Q: The target is 4-carboxymuconolactone decarboxylase from Treponema, possibly a single domain of it.

Target sequence: MRKVTDGRDYLGAYAPKFAEINDDILFGKVWAETEKLGAKERSMITIAALIGSGITDANLKGHLQMGKENGITKDEFVEIVTQLAFYTGWPKAWSVFAVGQEVWPEEAKPKYHSDNK

Starting antibody Fv: VH: QVQLVQSGAEVKKPGASVKVSCKASGYTSEISFDSWVRQAPGQGIEWMGWIMSKYGNTNYAQKVQGRVTMTTDRSTSTAYMDLRSLRSDDTAVYYCARSFVEPYFPFFFSNDLAVWGQGTTVTVSS VL: DVVMTQSPLSLPVTLGQPASISCRSSQSLFDEFFFTRLNWFQQRPGQSPRRLIYKISNRASGVPDRFSGSGSGTDFTLKISRVEAEDVGFYYCMQTYESPYTFGGGTKVEIK

Co-folded model of the target and the binder:
């Protein structure tokens, strides 16, 4: 497993203790415990917490990208957001889908006019 | 798009110092890691270190640790690399190269050197 | 330090034919949490390097689709499907998996 230094590299001068904890504890100990709870499941939990807290900016996008790398499929993402919409708010789910389309881009869209089907 | 323009060629004596500048133009509000690399004549590319544009923290390659200082001046959108105690084997073309970072999520940076300056030739001779 | 070894060092190619450049790292560049930090650069004669490929296989903006990258772990490949005259120059792989960041020794592509 790669030694995580990303927090230090970005925030090390401004917030050294936070950066150290981010790299060594959050990733180095909590996320690294994949035998008890896999990285995919940890991503799903983190995404759900962010959505529930109303975080729909680059922090959500970043965790969606990490979730995709950890094996979350587009279909699973859609089901996660659909379920959360009932517990966190329907308009919030619309905002989340906008962010998610940048991570799981749609294939070429069909025309919606009736002349095709 | 961002363009990086470097200062002009320098000729130095052993033991002197050189300070190369790298001015960014275009959209300069992004957060970046500004790396410095060098290429000796007829040789490959050697990474010297980076400076993080917002907070000024640095990471220097061990080979140049103690002789290099990297700084930024945000008011002029300019990065600087100062190499001291020059030796003849410091003769090279020096490049600045920028890697971009999403400001809210550190997992988006890869230090991929997306944009390069034109290079600055530094010659160290007696 | 992670050592990046390129082969071949010199690659004479007939115009219009494919070219393949290998890059091997001294340790795995696999990243359990995110992407693999392996990049490719092109340096045409008399010019500064430019990024061709990042994260193993993603083409940089403006790079023709005849360039492709592949690989995993310790073994990576840059391919040019049909070499053109403008492709002459040096090609470098680079890892940013761990500091110090290191480049391969370079591969000179030339038309024979």
């Amino acid at each position: 497993m790669r030694k995580v230094t990303d927090g230090r590299d970005y925030l090390g001068a401004y917030a050294p203790k936070f950066a150290e904890i981010n790299d060594d504890i959050l990733f180095g100990k909590v996320w690294a415990e994949t035998e008890k709870l896999g990285a995919k499941e940890r991503s799903m939990i983190t995404i759900a917490a962010l959505i529930g807290s109303g975080i729909t900016d680059a922090n959500l996008k970043g965790h969606l990208q990490m979730g995709k790398e950890n094996g979350i499929t587009k279909d699973e993402f859609v089901e996660i957001v659909t379920q959360l919409a009932f517990y966190t708010g329907w308009p919030k789910a619309w905002s989340v889908f906008a962010v998610g389309q940048e991570v799981w881009p749609e294939e070429a869209k069909p025309k919606y006019h009736s002349d095709n089907k | 798009q961002v363009q990086l323009v470097q200062s002009g060629a320098e000729v130095k004596k052993p033991g002197a110092s050189v300070k190369v500048s790298c001015k960014a133009s275009g959209y300069t509000s992004e957060i970046s890691f500004d790396s410095w690399v060098r290429q000796a004549p007829g040789q490959g590319i050697e990474w010297m270190g980076w400076i993080m544009s917002k907070y000024g923290n640095t990471n220097y390659a061990q080979k140049v640790q103690g002789r290099v200082t990297m700084t930024t001046d945000r008011s002029t959108s300019t990065a600087y690399m100062d190499l001291r105690s020059l030796r003849s084997d410091d003769t090279a073309v020096y490049y600045c190269a920028r890697s971009f970072v999403e400001p809210y999520f550190p997992f988006f940076f890869s230090n991929d050197l997306a944009v390069w300056g034109q290079g600055t030739t530094v010659t160290v001779s007696s | 330090d992670v050592v990046m070894t390129q082969s071949p060092l010199s690659l004479p190619v007939t115009l219009g034919q494919p070219a393949s450049i290998s890059c091997r790292s001294s340790q795995s560049l696999f990243d359990e949490f995110f992407f693999t930090r392996l990049n490719w650069f092109q340096q045409r004669p008399g010019q500064s390097p430019r990024r061709l490929i990042y994260k193993i296989s993603n083409r940089a903006s403006g790079v023709p689709d005849r360039f492709s990258g592949s690989g995993s772990g310790t073994d990576f490949t840059l391919k040019i499907s049909r070499v053109e005259a403008e492709d002459v120059g040096f090609y470098y792989c680079m890892q940013t998996y761990e500091s110090p960041y290191t480049f391969g020794g370079g591969t000179k592509v030339e038309i024979k």

A: All structures and binding effects here are computed predictions, not experimental measurements.

Q: Numbering runs sequentially along each chain, with H: and L: marking the binder's heavy and light chains and target residues left bare. Does the first trial, H:E102->F, tend to improve or spoil binding?

A: It is predicted to spoil it. The glutamate in CDR-H3 only grazes A58, and phenylalanine finds no lasting partner, so the contacts do little to explain the loss. The start remains the working design.

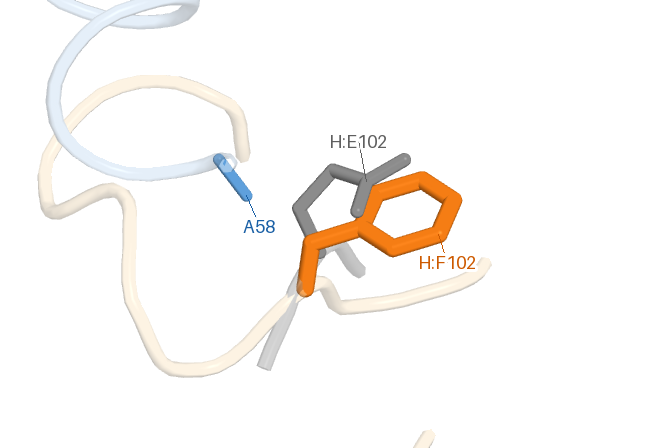
H:E102->F near A58, with the old side chain gray, the new one orange and target residues blue. In every panel, a dashed line is a polar contact in that particular model; some don't hold up in repeat predictions, and the text doesn't count them.

Q: Is the L:R37->E variant a stronger binder than the working design?

A: No, it is modelled as weaker. This CDR-L1 arginine forms a salt bridge with D6, despite lying near the positive R2. With glutamate there is no reliable bound structure, but repulsion from D6 is a plausible cause.

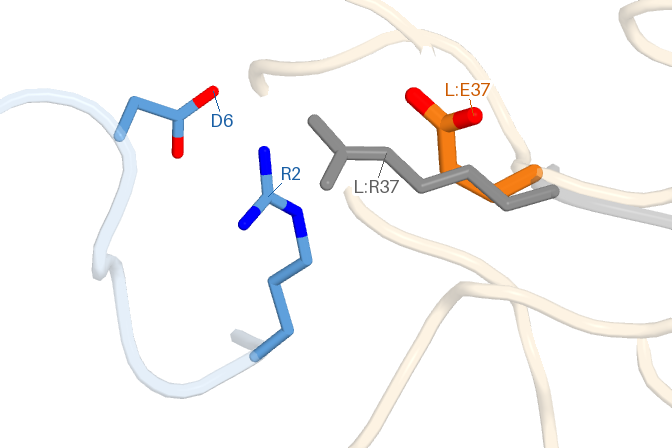
L:R37->E with R2 and D6.

Q: Does L:D31->T favour binding or disfavour it?

A: Neither, the predictions suggest. In CDR-L1, threonine still rests against R2 but gives up the aspartate's salt bridge, while L:Y97 gains a backbone hydrogen bond to R2. The bridge seems dispensable. The swap is not kept.

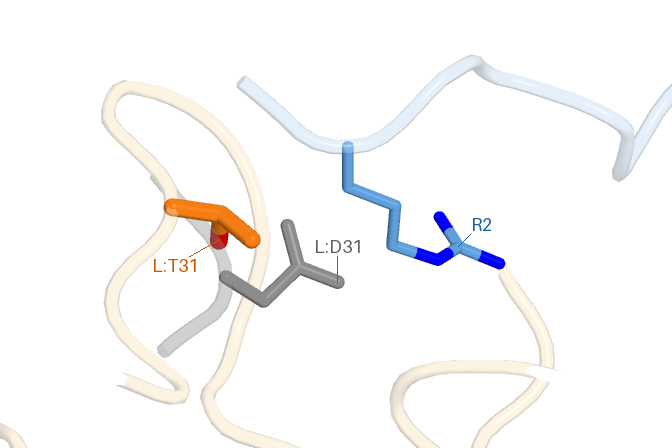
L:D31->T beside R2.

Q: Do H:M52->N and H:Y104->S together improve binding or spoil it?

A: They are predicted to do neither, and are left behind. In CDR-H2, asparagine trades methionine's packing against Y10 for hydrogen bonds to the backbone of D9 and Y10, and nearby H:Y55 shifts from Y10 to A13. In CDR-H3, serine touches A58 as tyrosine does. Gains and losses may cancel.

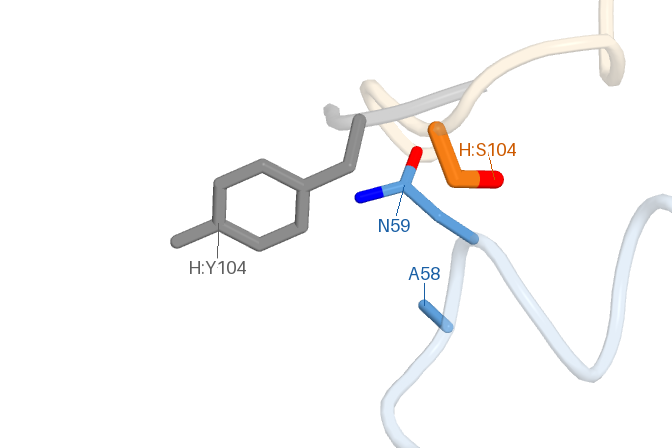
H:Y104->S with A58 and N59.

Q: Does H:M52->L make a stronger binder?

A: No, an equivalent one in the model, so methionine stays. Leucine lies against Y10 just as methionine does, which suggests that either hydrophobic side chain can cover this part of the ring.

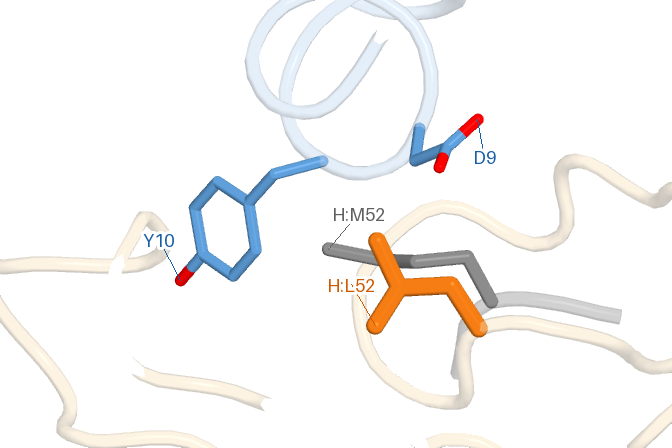
H:M52->L with D9 and Y10.

Q: Is H:F33->K favourable or unfavourable for binding?

A: Unfavourable, by prediction. The CDR-H1 phenylalanine sits against D9, and lysine makes a salt bridge there instead. CDR-H3 picks up contacts, but H:Y55 leaves Y10. The new charge pair may not repay the cost of losing the ring and stripping water from lysine.

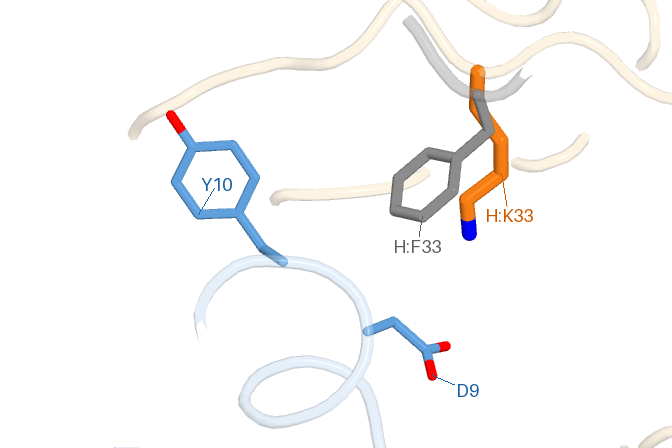
H:F33->K beside D9 and Y10.

Q: Does pairing H:W50->Y with L:F33->R tend to improve or spoil binding?

A: It is predicted to improve it, and both swaps enter the working design. In CDR-H2, tyrosine hydrogen-bonds to D9, where tryptophan only packs. In CDR-L1, phenylalanine touches M1, W31, A32 and M66. Arginine keeps M1 and W31 and adds hydrogen bonds to the backbone of R2 and F27.

Nearby, H:N57 gains a bond to the R8 backbone, and L:D31 exchanges its R2 salt bridge for a bond to that residue's backbone. Side chains that both pack and donate hydrogen bonds may suit these sites, though neither swap can take the credit alone.

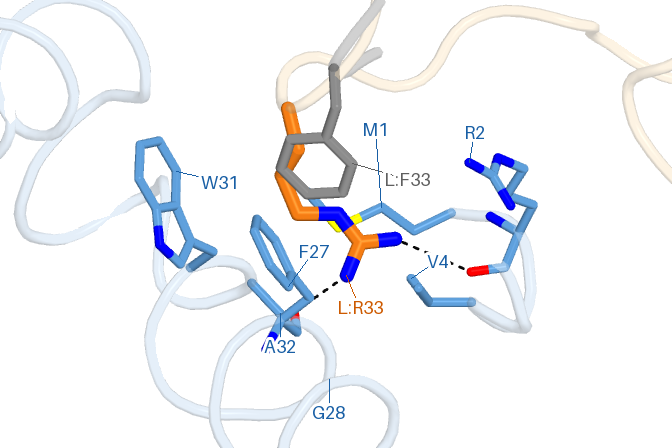
L:F33->R among M1, R2, F27, W31 and A32.

Q: Is the H:F105->S variant stronger than this working design?

A: No, its computed binding is weaker. The CDR-H3 phenylalanine leans on H63 in a target helix, whereas serine hardly reaches N59. Other contacts rearrange, but apparently do not make up for the missing ring.

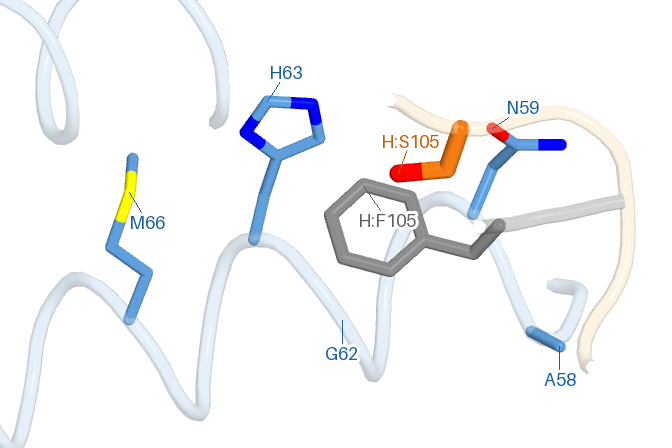
H:F105->S with A58, N59, G62, H63 and M66.

Q: Does L:D31->Y favour binding or disfavour it?

A: It strongly disfavours it in the model. The aspartate now touches M1 and hydrogen-bonds to the R2 backbone. The tyrosine variant cannot be placed on the target with confidence. Since threonine is tolerated in the starting design, bulk is a likelier problem than lost charge.

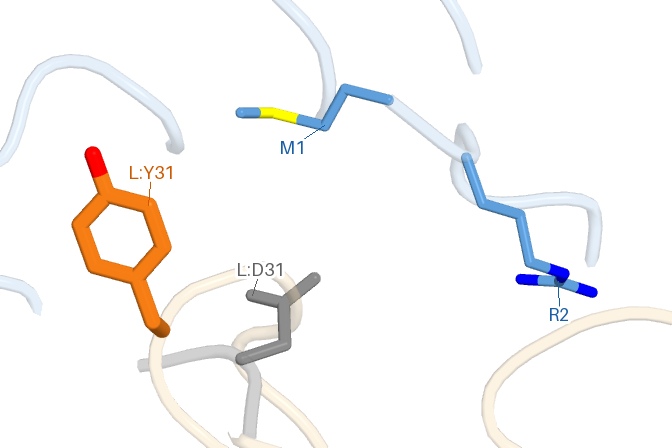
L:D31->Y beside M1 and R2.

Q: Do H:F109->Y and L:Y97->Q together improve binding or spoil it?

A: They are predicted to spoil it badly. The CDR-H3 ring moves from D9 to D6 and Y10. In CDR-L3, glutamine only brushes R2, losing tyrosine's packing and its hydrogen bond to the backbone. L:D31 also lets go of M1 and R2. A looser hold on the start of the target chain may be responsible, but the swaps are not tested separately.

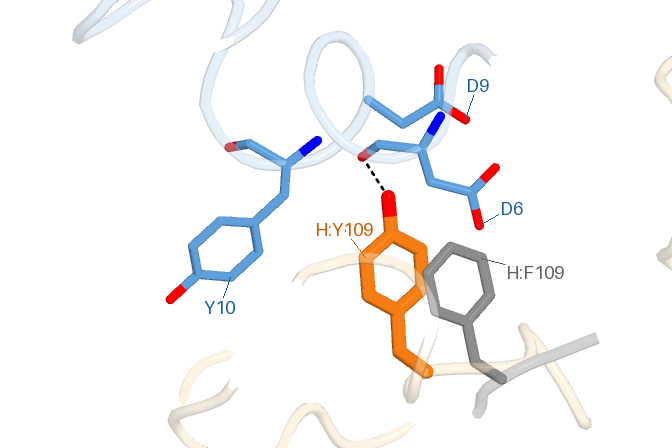
H:F109->Y with D6, D9 and Y10.

Q: Is the L:F35->A variant a stronger binder?

A: Yes, it is modelled as far stronger, and it becomes the working design. Both side chains touch E69 from CDR-L1. The new contacts are in CDR-H3: H:F105 gains a backbone hydrogen bond to N59, H:P106 meets G62, and H:F107 meets Y10. Removing the bulky ring may let that loop settle more closely against the target.

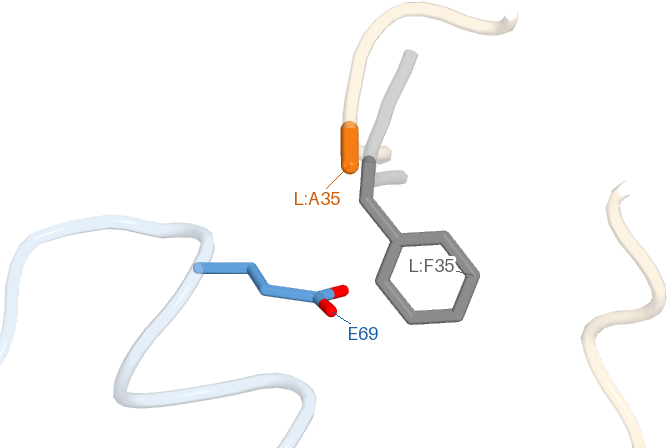
L:F35->A beside E69.

Q: Does L:R37->Y work for binding or against it?

A: Against it, by prediction. Tyrosine packs against R2 and removes the nearby like charge, but the D6 salt bridge goes, and L:F34 loses M66. Together with the glutamate result, this suggests that pairing with D6 is worth some repulsion from R2.

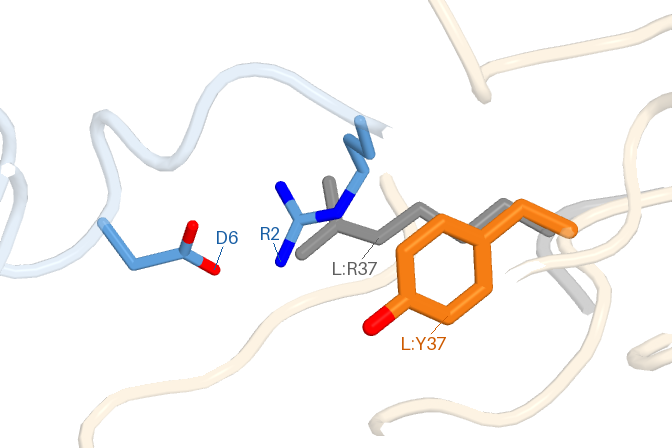
L:R37->Y with R2 and D6.

Q: Does combining L:R33->F with L:Y97->F tend to improve or spoil binding?

A: It is expected to spoil it greatly. The restored L:F33 lies against V4, F27, W31 and M66 but lacks the hydrogen bonds to R2, F27 and N70. L:F97 still touches R2, without tyrosine's bond to its backbone. Packing alone seems a poor substitute for these polar contacts, although each swap's share is unknown.

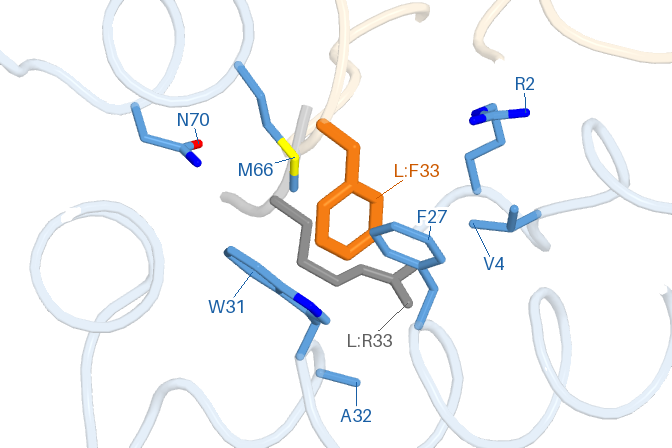
L:R33->F among R2, V4, F27, W31, M66 and N70.

Q: Does L:E32->F give a stronger binder than the working design?

A: No, a far weaker one in the model. This CDR-L1 glutamate touches T34 and A39 and hydrogen-bonds to the A39 backbone. Phenylalanine loses that bond while adding contacts with M1, W31 and N70. Meanwhile H:F105 leaves F27 and H63, and H:P106 leaves G62. The extra local packing may come at the expense of how CDR-H3 sits.

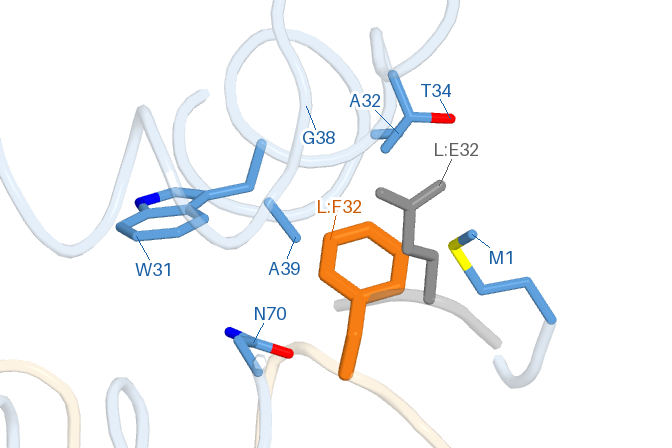
L:E32->F among M1, W31, T34, A39 and N70.

Q: Does H:N57->Y favour binding or disfavour it?

A: It is predicted to disfavour it. The CDR-H2 asparagine hydrogen-bonds to the R8 backbone, while tyrosine rests on D9 instead. The short amide probably fits a bonding distance that the longer ring cannot match.

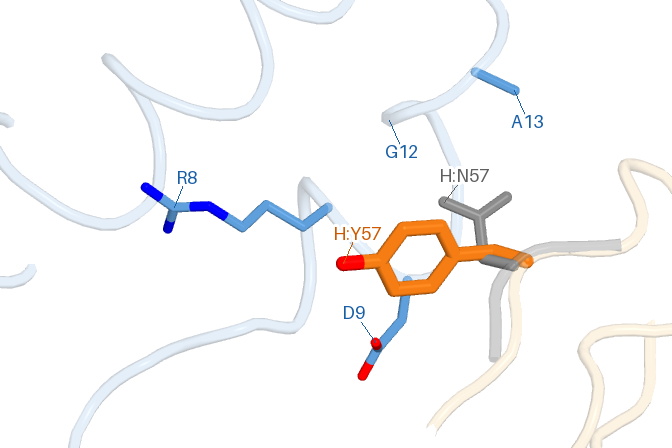
H:N57->Y with R8, D9, G12 and A13.

Q: Does L:F34->L improve binding or spoil it?

A: It spoils predicted binding severely. The CDR-L1 phenylalanine nestles among R2, V4, F27 and M66. Leucine merely skims R2, V4, D6 and E69, and CDR-H3 contacts shift too. It appears to lack the reach and flat shape this site needs.

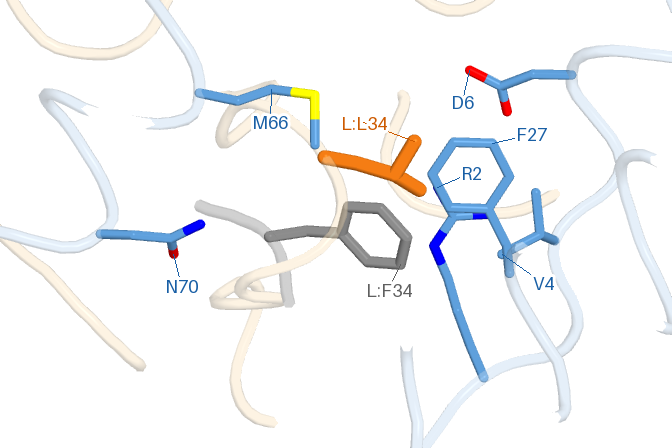
L:F34->L among R2, V4, D6, F27 and M66.

Q: Is the L:F34->W variant stronger than the working design?

A: No, it is computed to be far weaker. Tryptophan touches the same residues as phenylalanine, so the contacts do not explain the drop. With leucine also faring poorly, the site may need a close match in size and shape.

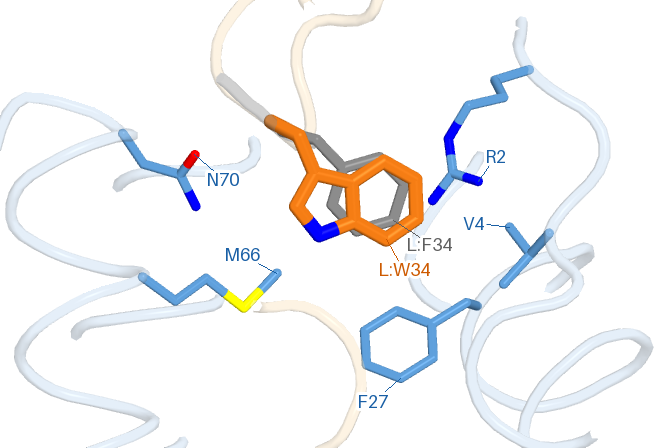
L:F34->W among R2, V4, F27, M66 and N70.

Q: Which design comes out best overall?

A: The one carrying H:W50->Y, L:F33->R and L:F35->A. It is predicted to bind far better than the start, with a confidently modelled interface.

Final sequence: VH: QVQLVQSGAEVKKPGASVKVSCKASGYTSEISFDSWVRQAPGQGIEWMGYIMSKYGNTNYAQKVQGRVTMTTDRSTSTAYMDLRSLRSDDTAVYYCARSFVEPYFPFFFSNDLAVWGQGTTVTVSS VL: DVVMTQSPLSLPVTLGQPASISCRSSQSLFDERFATRLNWFQQRPGQSPRRLIYKISNRASGVPDRFSGSGSGTDFTLKISRVEAEDVGFYYCMQTYESPYTFGGGTKVEIK

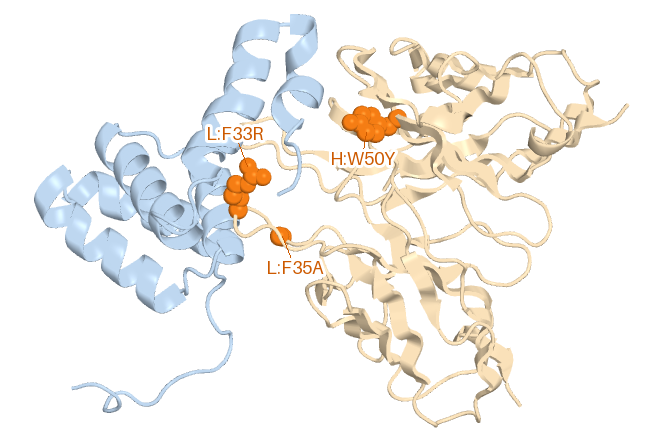
The whole final complex, with the target pale blue, the binder pale orange and side chains that differ from the start as orange spheres.

Q: What does this target want from a binder?

A: Around D6 to Y10, the predictions favour hydrophobic packing supported by well-placed polar groups. H:F33 and H:Y50 meet D9, H:N57 bonds to the R8 backbone, and positive L:R37 pairs with D6. Position H:52 is more forgiving, accepting methionine or leucine against Y10.

Around M1, R2, F27 and W31, they favour a compact residue at L:31, phenylalanine at L:34, and the hydrogen-bonding L:R33 and L:Y97, though the evidence for those last two comes from paired swaps. Further along the target, they favour L:E32 bonding to A39, the H:F105 ring against H63, and a small side chain at L:35 beside E69.

The predictions argue against bulk at L:31 or L:35, reshaping L:F34, and giving up H:F33 for a salt bridge. They also argue against replacing hydrogen-bonded or charge-paired residues with aromatic rings, even where the ring touches more of the target.